# Designing an antibody against the Trp50 face of a MerR-family regulator

Trp50 is the most distinctive residue on this patch of the target: a broad, flat, greasy side chain on a strand, offering an antibody a large surface to press against. Around it sit Ile33 and Val36 from a helix, with His29 close by, and a stretch running from Arg42 through Gln45 to Pro48. The patch mixes oily surface with polar groups.

The target is a MerR-family regulatory protein from Synechococcales, possibly one domain of it. MerR proteins are transcription regulators that bind DNA through a helix-turn-helix fold.

Target sequence: MADDLLIPDDDEGCTVALEELLAASGLGHEEVIELVQFGVFRCAQHAPVWTFHVHTVSLARRAARLRDDFGLNVSGMALALTYLERIEALEGRLRELESQLPR

The binder is an antibody Fv, a heavy-chain and a light-chain variable domain, each numbered straight along its own sequence.

Starting design: VH: EVQLLESGGGLVQPGGSLRLSCAASGFIFSRYTMSWVRQAPGKGLEWVSAISGEDGSTYYADSVKGRFTISRDNSKNTLYLQMNSLRAEDTAVYYCAKDILPTVGLGFWGQGTLVTVSS VL: DIVMTQSPDSLAVSLGERATINCKSSQSLRYGSSTIQYLAWYQQKPGQPPKLLIYWAKYRLSGVPDRFSGSGSGTDFTLTISSLQAEDVAVYYCQQVLQYPSTFGQGTKVEIK

Backbone model:
Amino acid sequence: MADDLLIPDDDEGCTVALEELLAASGLGHEEVIELVQFGVFRCAQHAPVWTFHVHTVSLARRAARLRDDFGLNVSGMALALTYLERIEALEGRLRELESQLPR
Amino acid sequence: EVQLLESGGGLVQPGGSLRLSCAASGFIFSRYTMSWVRQAPGKGLEWVSAISGEDGSTYYADSVKGRFTISRDNSKNTLYLQMNSLRAEDTAVYYCAKDILPTVGLGFWGQGTLVTVSS
Amino acid sequence: DIVMTQSPDSLAVSLGERATINCKSSQSLRYGSSTIQYLAWYQQKPGQPPKLLIYWAKYRLSGVPDRFSGSGSGTDFTLTISSLQAEDVAVYYCQQVLQYPSTFGQGTKVEIK
């Protein structure tokens, strides 16, 4: 749980409001709340306005596609996003290691 | 699962001090706003104090400002309420509570700890 | 500070009948151009901590029965229990979550008539 950070903490210059996230992604607010509770999305804790890192827009669009394409509920979207990001991280590491190999 | 457990309540004389603790588990403690809410016997709920997750900002009800101090120790997953200059009207059950998210409400509550201020 | 006032202070309703609880804030619970109403409703049964029922004035938290509904906007809000059950005997509180210090209404006790 503590090692499953999907959203970097330190990109403070690039944030979007909740309403913008909903409009850009097609998620409902209930889905966003649950994805934050699962730890997939991270929002600012300052009331009353919620803001999200801009990268969350791309995650939210992926979540909406997973819901629409596969009929996933929110927990299924959370699980899928977690593993897709893990796969992308491993693929990035693999490309780095391959670039270090003799040809 | 979220679990919150208060401790440190008891009997104290007017003008005295007491420190309440709340042990938290089941979530990444440092990321969430934590609150204290109290309820005098037979009375309604009174919000007391909150401490914001990542920026550590603190907020107080007017009735306790200057006398109570909320703090947290993220390495111990523990929320604190230092209560000084206690008065009879501070007698209440004190609940530790966690927001679901800011502005959504207090989704998780402890069982409470009783503070009695009496001579 | 935003003052929250509930009415009535107590309410007796026959089993299966509608219960209606009102909550009024001293100022609007909207912010900016958002349509969100920053109000929560809680249920508290004897000897238990409060339980969150409704957030943003009208949305039920997961696991809350369909008979509970919230409505209202601005300064006037309502919690409705469409068909009161025995387990709904409790004290109900509204809370403004717009700004610090956050504030609760004084509570409304609901009983079976």

In the starting model, the heavy-chain CDR-H3 loop covers Trp50 and its neighbors, while the light chain reaches Leu18, Glu19, His29 and Pro48. Each variant below is built on the working design, the best one so far. Structures and outcomes alike are computed, not measured; the binding effects are plausible, but they are only predictions.

## Heavy-chain Val104→Ile

Val104 sits in CDR-H3 and packs against the target's Trp50. Does swapping it for Ile, one carbon larger, raise, lower or preserve binding to the target?

It is predicted to raise it, so Ile104 joins the working design. The new side chain still packs on Trp50, although heavy-chain Ile100 loses its contact with Gln37. The likely reason is that the extra carbon gives Trp50 a little more nonpolar surface to rest on.

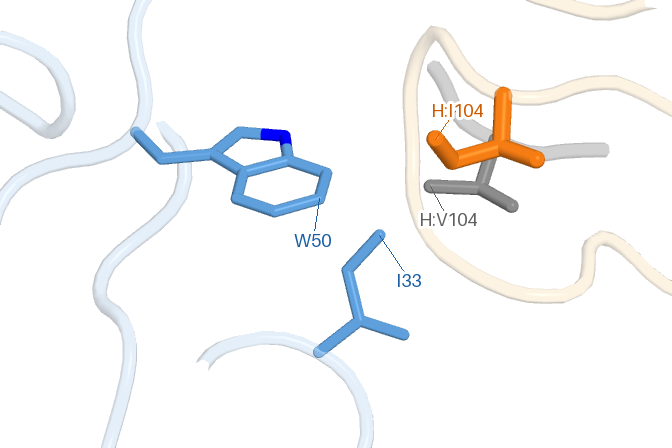
Heavy-chain Val104→Ile beside target residues Ile33 and Trp50, with the old side chain in gray, the new one in orange and the target in blue. Throughout, dashed lines are the polar contacts of just the one model drawn; the description keeps to bonds found in a majority of the models.

## Heavy-chain Leu101→Asn

Leu101, also in CDR-H3, packs against Ile33, Val36 and Trp50, a thoroughly oily pocket. Asn is similar in size but polar. Should this swap go into the affinity-maturation round?

No; it seems to undermine binding, by the model's estimate, and Leu101 stays. The model doesn't settle on a placement for the Asn variant, so its contacts can't be read. A plausible reason is that a polar amide is poorly matched to nonpolar neighbors.

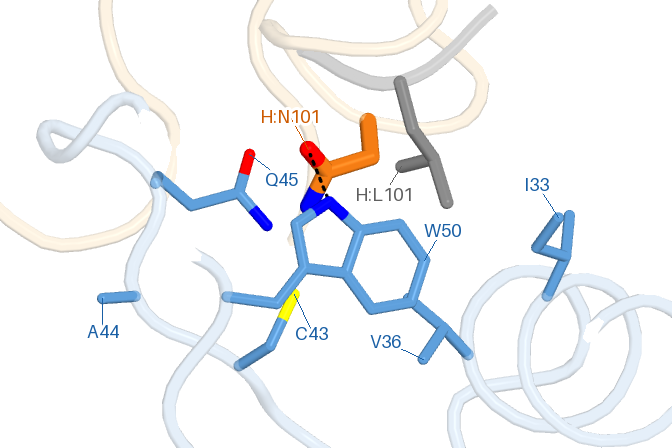
Heavy-chain Leu101→Asn, with target residues Ile33, Val36 and Trp50 among those drawn.

## Light-chain Tyr55→His

Tyr55 is a framework residue just ahead of CDR-L2. It hydrogen-bonds to the target's His29 and packs against it. With His in its place, is binding up, down or flat?

Down, according to the prediction, so Tyr55 is kept. His55 only grazes His29 and Ile33, and the hydrogen bond is gone. Heavy-chain Leu101 picks up packing on Gln37, which evidently doesn't compensate. His is smaller than Tyr and probably fills the space less well.

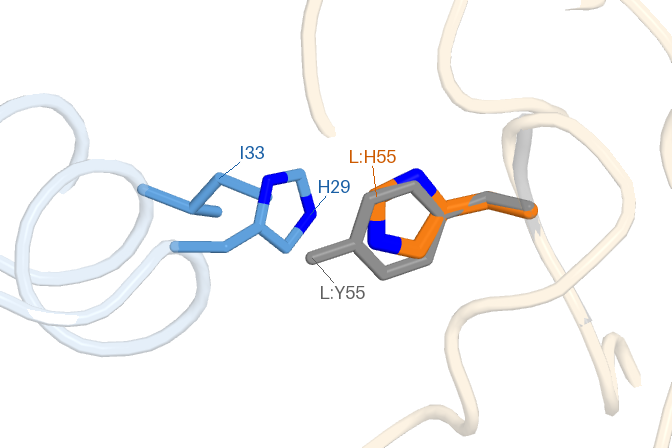
Light-chain Tyr55→His near target residues His29 and Ile33, with the old binder laid onto the new pose.

## Heavy-chain Ile104→Pro

Back to position 104, where Ile now packs on Trp50. Pro is also nonpolar, but its ring restricts the backbone. Does the Pro variant show enhanced affinity over the working design?

No, the prediction is sharply diminished affinity, and Ile104 remains. No reliable pose emerges for the variant. Since Pro is itself nonpolar, lost greasiness alone is an unlikely explanation; the stiffer backbone may not suit the loop's shape here.

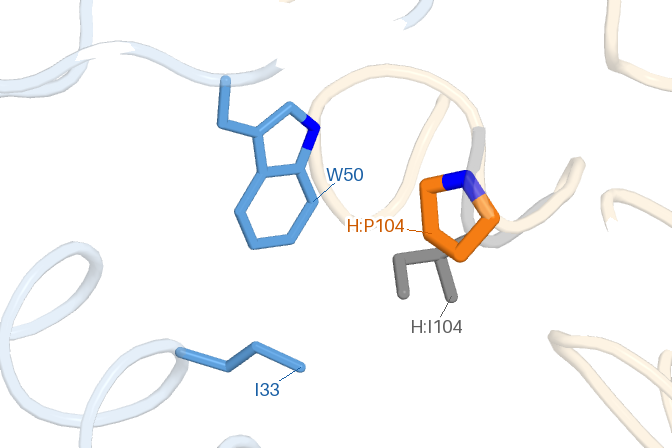
Heavy-chain Ile104→Pro near target residues Ile33 and Trp50, with the variant laid onto the earlier design's pose.

## Light-chain Ile36→Arg

Ile36 lies in CDR-L1 at the edge of the interface, making only slight contact with the target's Leu18 and Glu19. Arg brings length and a positive charge, with the acidic Glu19 nearby. Gain, loss or no change?

A loss, in the computed ranking, and Ile36 stays. The variant's placement is too uncertain to show whether Arg36 ever meets Glu19. One possibility is that a long charged chain sits awkwardly beside nonpolar Leu18.

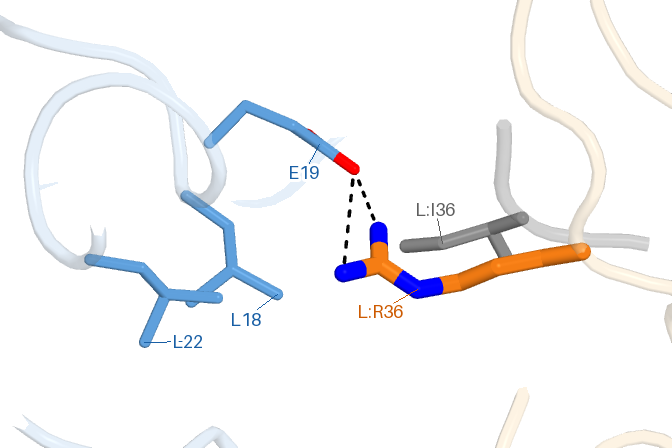
Light-chain Ile36→Arg near target residues Leu18, Glu19 and Leu22.

## Light-chain Tyr55→Asn

Tyr55, with its hydrogen bond to His29 and its packing there, now faces a swap to Asn, which can hydrogen-bond but is small and has no ring. Would this raise, lower or preserve binding?

The model expects it to lower binding, and by a wide margin, so Tyr55 holds its place. No dependable pose is available for Asn55. The likely problem is lost bulk: a short side chain can't cover His29 as Tyr does.

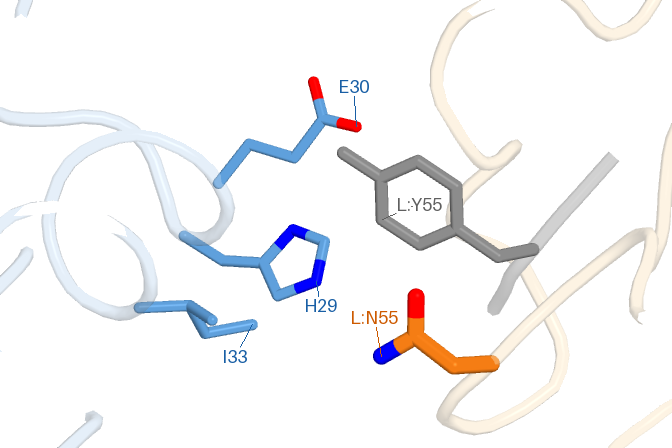
Light-chain Tyr55→Asn near target residues His29, Glu30 and Ile33.

## Heavy-chain Pro102→Thr

Pro102 in CDR-H3 packs on the target's Gln45, while its backbone hydrogen-bonds to Trp50. Thr is more polar and frees the backbone from proline's ring. Is this one for the affinity-maturation round?

Yes; it seems to boost binding in the predictions, and Thr102 enters the working design. The backbone now bonds to both Gln45 and Trp50, the Thr side chain adds its own hydrogen bond to Gln45, and heavy-chain Leu101 gains packing there. Proline lacks the backbone N–H that other residues have, so removing it probably helps this stretch pair with the target.

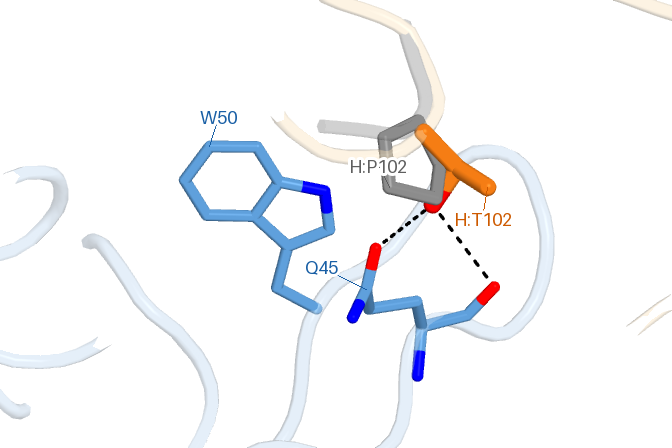
Heavy-chain Pro102→Thr near target residues Gln45 and Trp50.

## Light-chain Tyr55→Arg

In the current model, Tyr55 bonds to His29 and packs on both His29 and Ile33. Arg is long enough to reach the same area, but carries a charge instead of a ring. Up, down or flat?

Down, the model suggests, so Tyr55 stays. Arg55 keeps a hydrogen bond to His29 and packing on Ile33, and heavy-chain Ile104 gains contact with Ile33. What disappears is the packing on His29, which suggests the hydrogen bond alone isn't enough.

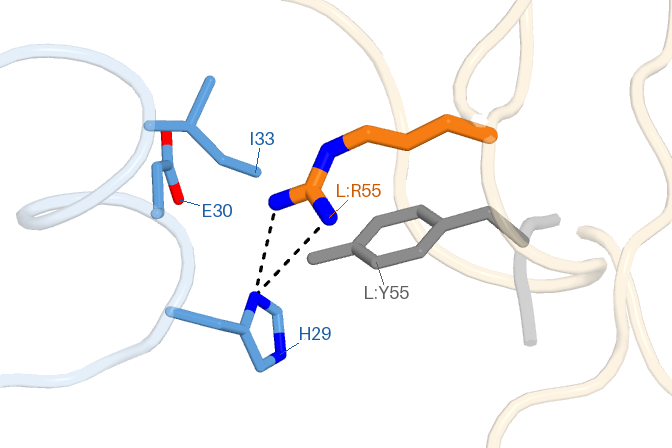
Light-chain Tyr55→Arg near target residues His29, Glu30 and Ile33.

## Light-chain Tyr31→Phe with Ile36→Tyr

Two CDR-L1 swaps arrive together. Tyr31 packs on the target's Pro48 and Val49, and Phe merely removes its hydroxyl. Ile36, which just grazes Glu19, becomes the larger, aromatic Tyr. Does the double variant show enhanced affinity over the working design?

No, its predicted affinity is comparable, and neither swap is carried forward. Phe31 keeps the packing on Pro48 and Val49, while Tyr36 remains a marginal contact near Leu18, Glu19 and Leu22. Elsewhere, heavy-chain Glu54 gains a salt bridge with Arg42, but Thr102 loses its side-chain bond to Gln45. The ring at position 31 probably matters more than its hydroxyl, though the pairing leaves that unproven.

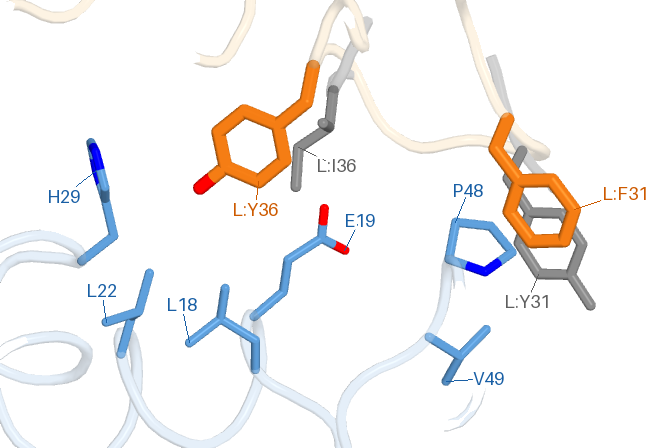
Light-chain Tyr31→Phe and Ile36→Tyr, with target residues Glu19, Pro48 and Val49 among those drawn.

## Heavy-chain Leu101→Arg with light-chain Tyr38→Arg

Here two nonpolar contacts become positive charges. Heavy-chain Leu101 packs on Ile33, Val36, Gln45 and Trp50; light-chain Tyr38, in CDR-L1, packs on Pro48. Gain, loss or no change?

A large loss is predicted, and both original residues stay. Neither Arg can be placed with confidence. Charge set against mostly nonpolar surface is the likely trouble, but the pair can't show which swap does more harm.

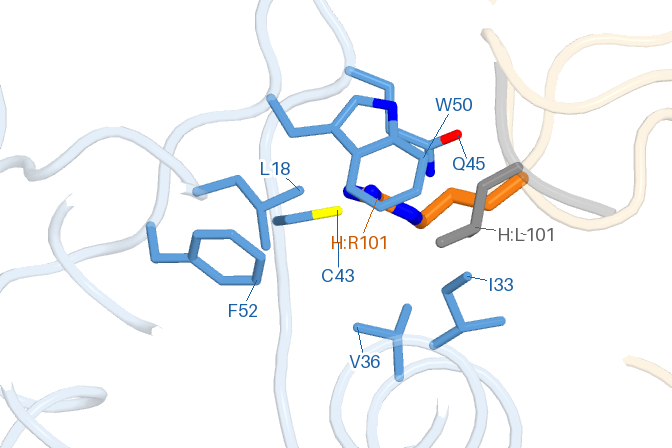
The heavy-chain Leu101→Arg half of the pair near target residues Ile33, Val36 and Trp50, with the variant laid onto the earlier design's pose.

## Heavy-chain Ile28→Thr

Ile28 is in CDR-H1 and has no steady contact with the target. Thr is smaller and more polar. Does the swap raise, lower or preserve binding?

It preserves binding, as far as the model can tell, so the working design keeps Ile28. Thr28 doesn't touch the target either, and the only recorded gain is heavy-chain Thr102 packing on Ala47. With no direct role at the interface, a small effect is unsurprising.

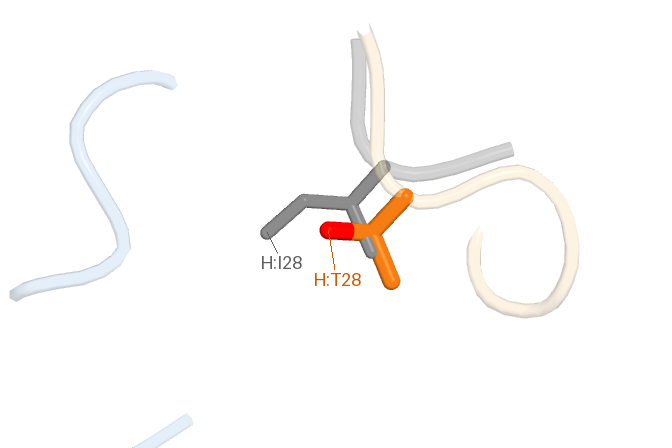
Heavy-chain Ile28→Thr, with no target residue close enough to be drawn.

## Heavy-chain Leu101→Phe

This time Leu101 stays nonpolar but becomes a larger aromatic. The Leu packs on Ile33, Val36, Gln45 and Trp50. Does Phe deserve a place in the affinity-maturation round?

No; it seems to undermine binding badly, on the computed ranking, and Leu101 is retained. Phe101 still packs on Val36, Gln45 and Trp50 but loses Ile33, and Thr102 loses its backbone bond to Gln45. Several contacts appear elsewhere, including a bond from heavy-chain Thr103 to Trp50, so the contacts don't fully explain so large a drop. The bulkier ring may simply fit less well.

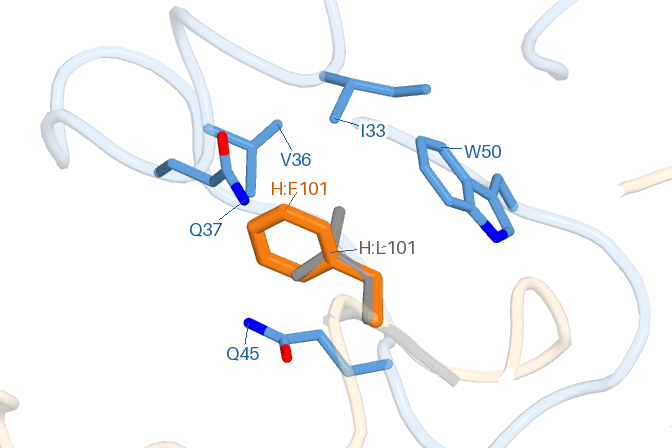
Heavy-chain Leu101→Phe near target residues Ile33, Val36, Gln45 and Trp50, with the old binder laid onto the new pose.

## Heavy-chain Thr33→Asp with Thr103→Gly

Thr33 in CDR-H1 has no steady contact with the target, and the swap to Asp gives it a negative charge. Thr103 in CDR-H3 packs on Pro48, and Gly strips away its side chain. With both in place, is binding up, down or flat?

Up, and by a large predicted margin, so both swaps enter the working design. Asp33 still touches nothing steadily, and Gly103 just brushes Pro48. Meanwhile, the backbone of heavy-chain Arg31 gains a bond to Gln45, and Thr102 packs on Ala47 and Pro48 while giving up its side-chain bond to Gln45. Glycine's flexibility may let the loop settle closer, but the contacts don't account for the size of the gain, nor can it be assigned to either swap.

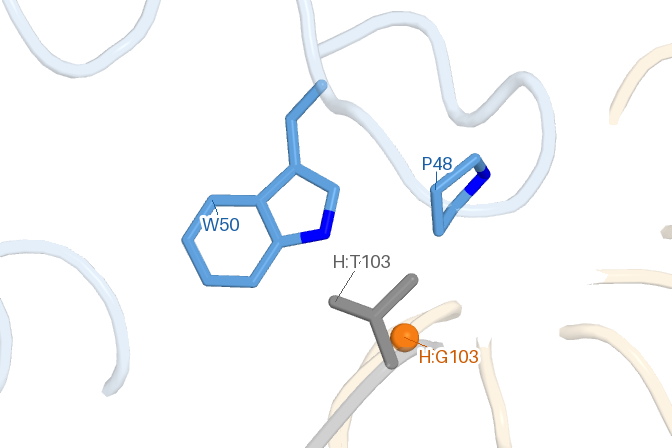
The heavy-chain Thr103→Gly half of the pair near target residues Pro48 and Trp50.

## Heavy-chain Arg31→Tyr with light-chain Trp56→Phe

Arg31 in CDR-H1 packs on the target's Arg42 despite their like charges, and its backbone bonds to Gln45. Trp56 in CDR-L2 packs on Leu18, His29 and Trp50. Tyr removes the charge clash; Phe is a smaller aromatic. Does this double variant show enhanced affinity?

No, diminished, the model predicts, and both originals stay. Tyr31 keeps the packing and the backbone bond, whereas Phe56 loses Leu18. That smaller reach may contribute, but the two effects can't be separated.

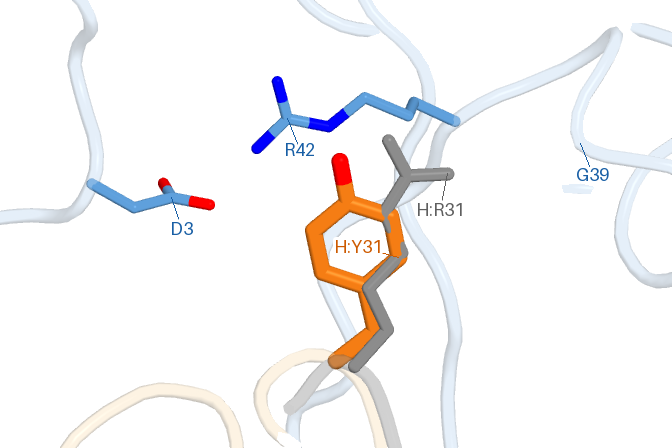
The heavy-chain Arg31→Tyr half of the pair near target residues Asp3, Gly39 and Arg42.

## Heavy-chain Thr102→Ile

Thr102 bonds through its backbone to Gln45 and Trp50, and packs on Gln45, Ala47 and Pro48. Ile trades the hydroxyl for a larger nonpolar side chain. Gain, loss or no change?

No change to speak of in predicted binding, and Thr102 stays. Ile102 keeps both backbone bonds and most of the packing, losing only Pro48. The Arg31 backbone bond to Gln45 disappears, while light-chain Leu98 gains packing on Pro48. The preserved backbone bonds probably explain much of the tolerance.

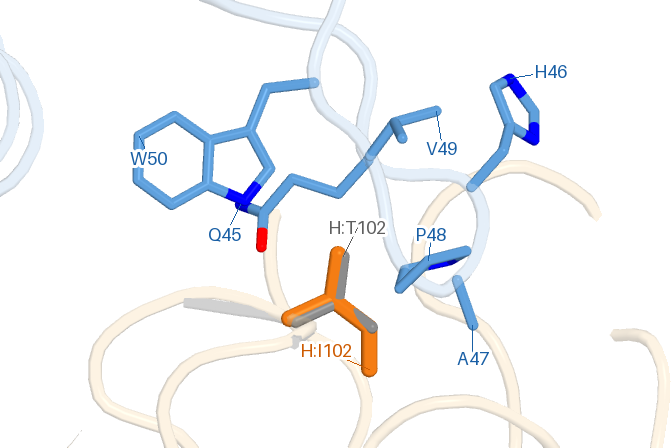
Heavy-chain Thr102→Ile, with target residues Gln45, Ala47, Pro48 and Trp50 among those drawn.

## Light-chain Leu98→Pro

Leu98 in CDR-L3 lies at the rim, making slight contact with the target's Ala47 and Pro48. Pro is nonpolar too, but more rigid. Would the swap raise, lower or preserve binding?

It is expected to lower binding, so Leu98 stays. Pro98 makes the same slight contacts, which therefore don't explain the result. Proline's restraint on the loop is one possible cause.

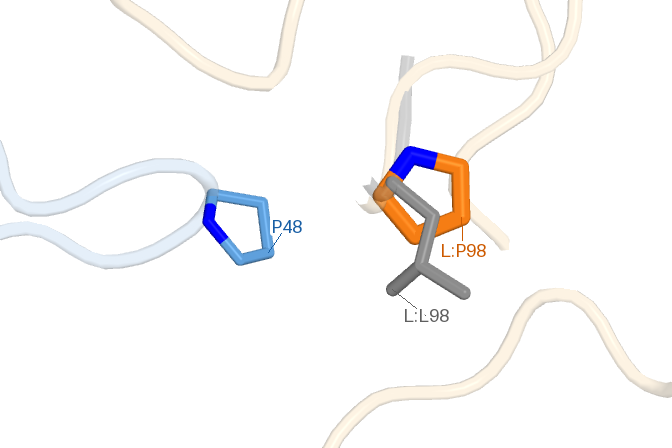
Light-chain Leu98→Pro near target residue Pro48.

## The final design

The best design overall is the one that gained Asp33 and Gly103. It differs from the start at four heavy-chain positions, Thr33→Asp, Pro102→Thr, Thr103→Gly and Val104→Ile, and is predicted to bind far better than the starting design.

Final design: VH: EVQLLESGGGLVQPGGSLRLSCAASGFIFSRYDMSWVRQAPGKGLEWVSAISGEDGSTYYADSVKGRFTISRDNSKNTLYLQMNSLRAEDTAVYYCAKDILTGIGLGFWGQGTLVTVSS VL: DIVMTQSPDSLAVSLGERATINCKSSQSLRYGSSTIQYLAWYQQKPGQPPKLLIYWAKYRLSGVPDRFSGSGSGTDFTLTISSLQAEDVAVYYCQQVLQYPSTFGQGTKVEIK

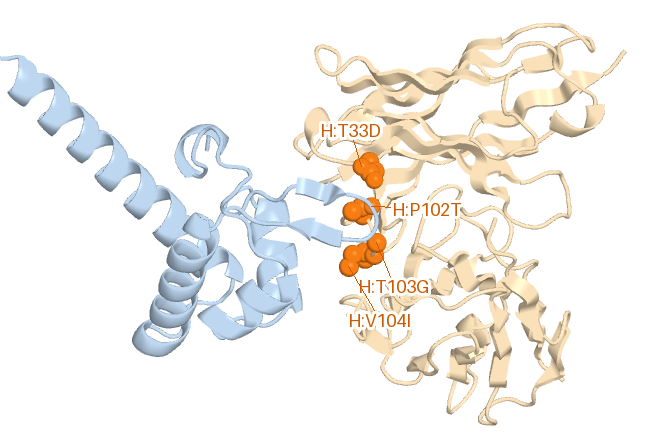
The whole final complex, with the target in pale blue, the binder in pale orange and the side chains that differ from the start as orange spheres.

## What this target wants from a binder

The predictions favor a nonpolar CDR-H3 core over Ile33, Val36 and Trp50. At heavy-chain 101, Leu is the best residue tried: Asn and Phe both fare worse, as does Arg in a paired variant. Greasiness is needed, but so, it seems, is the right size. At 104, Ile edges past Val, and Pro is best avoided.

At heavy-chain 102, the backbone appears to matter most. Thr improves on Pro, and Ile matches Thr, so a residue that leaves the backbone free to bond with Gln45 and Trp50 looks like the safer choice. Gly103 and Asp33 are worth keeping together, since their separate contributions are unknown.

On the light chain, position 55 wants Tyr, which both packs against His29 and hydrogen-bonds to it. His, Asn and Arg all fall short. Trp56 covers Leu18, His29 and Trp50, and keeping it is prudent, though its only test was paired with the Arg31 swap. An aromatic at 31 suits Pro48 and Val49. Tyr38 also packs on Pro48, and placing Arg there is a risk, though again tested only in a pair.

At the edges, avoid Arg at light-chain 36 and Pro at light-chain 98. Slight contact doesn't mean a position is free to change.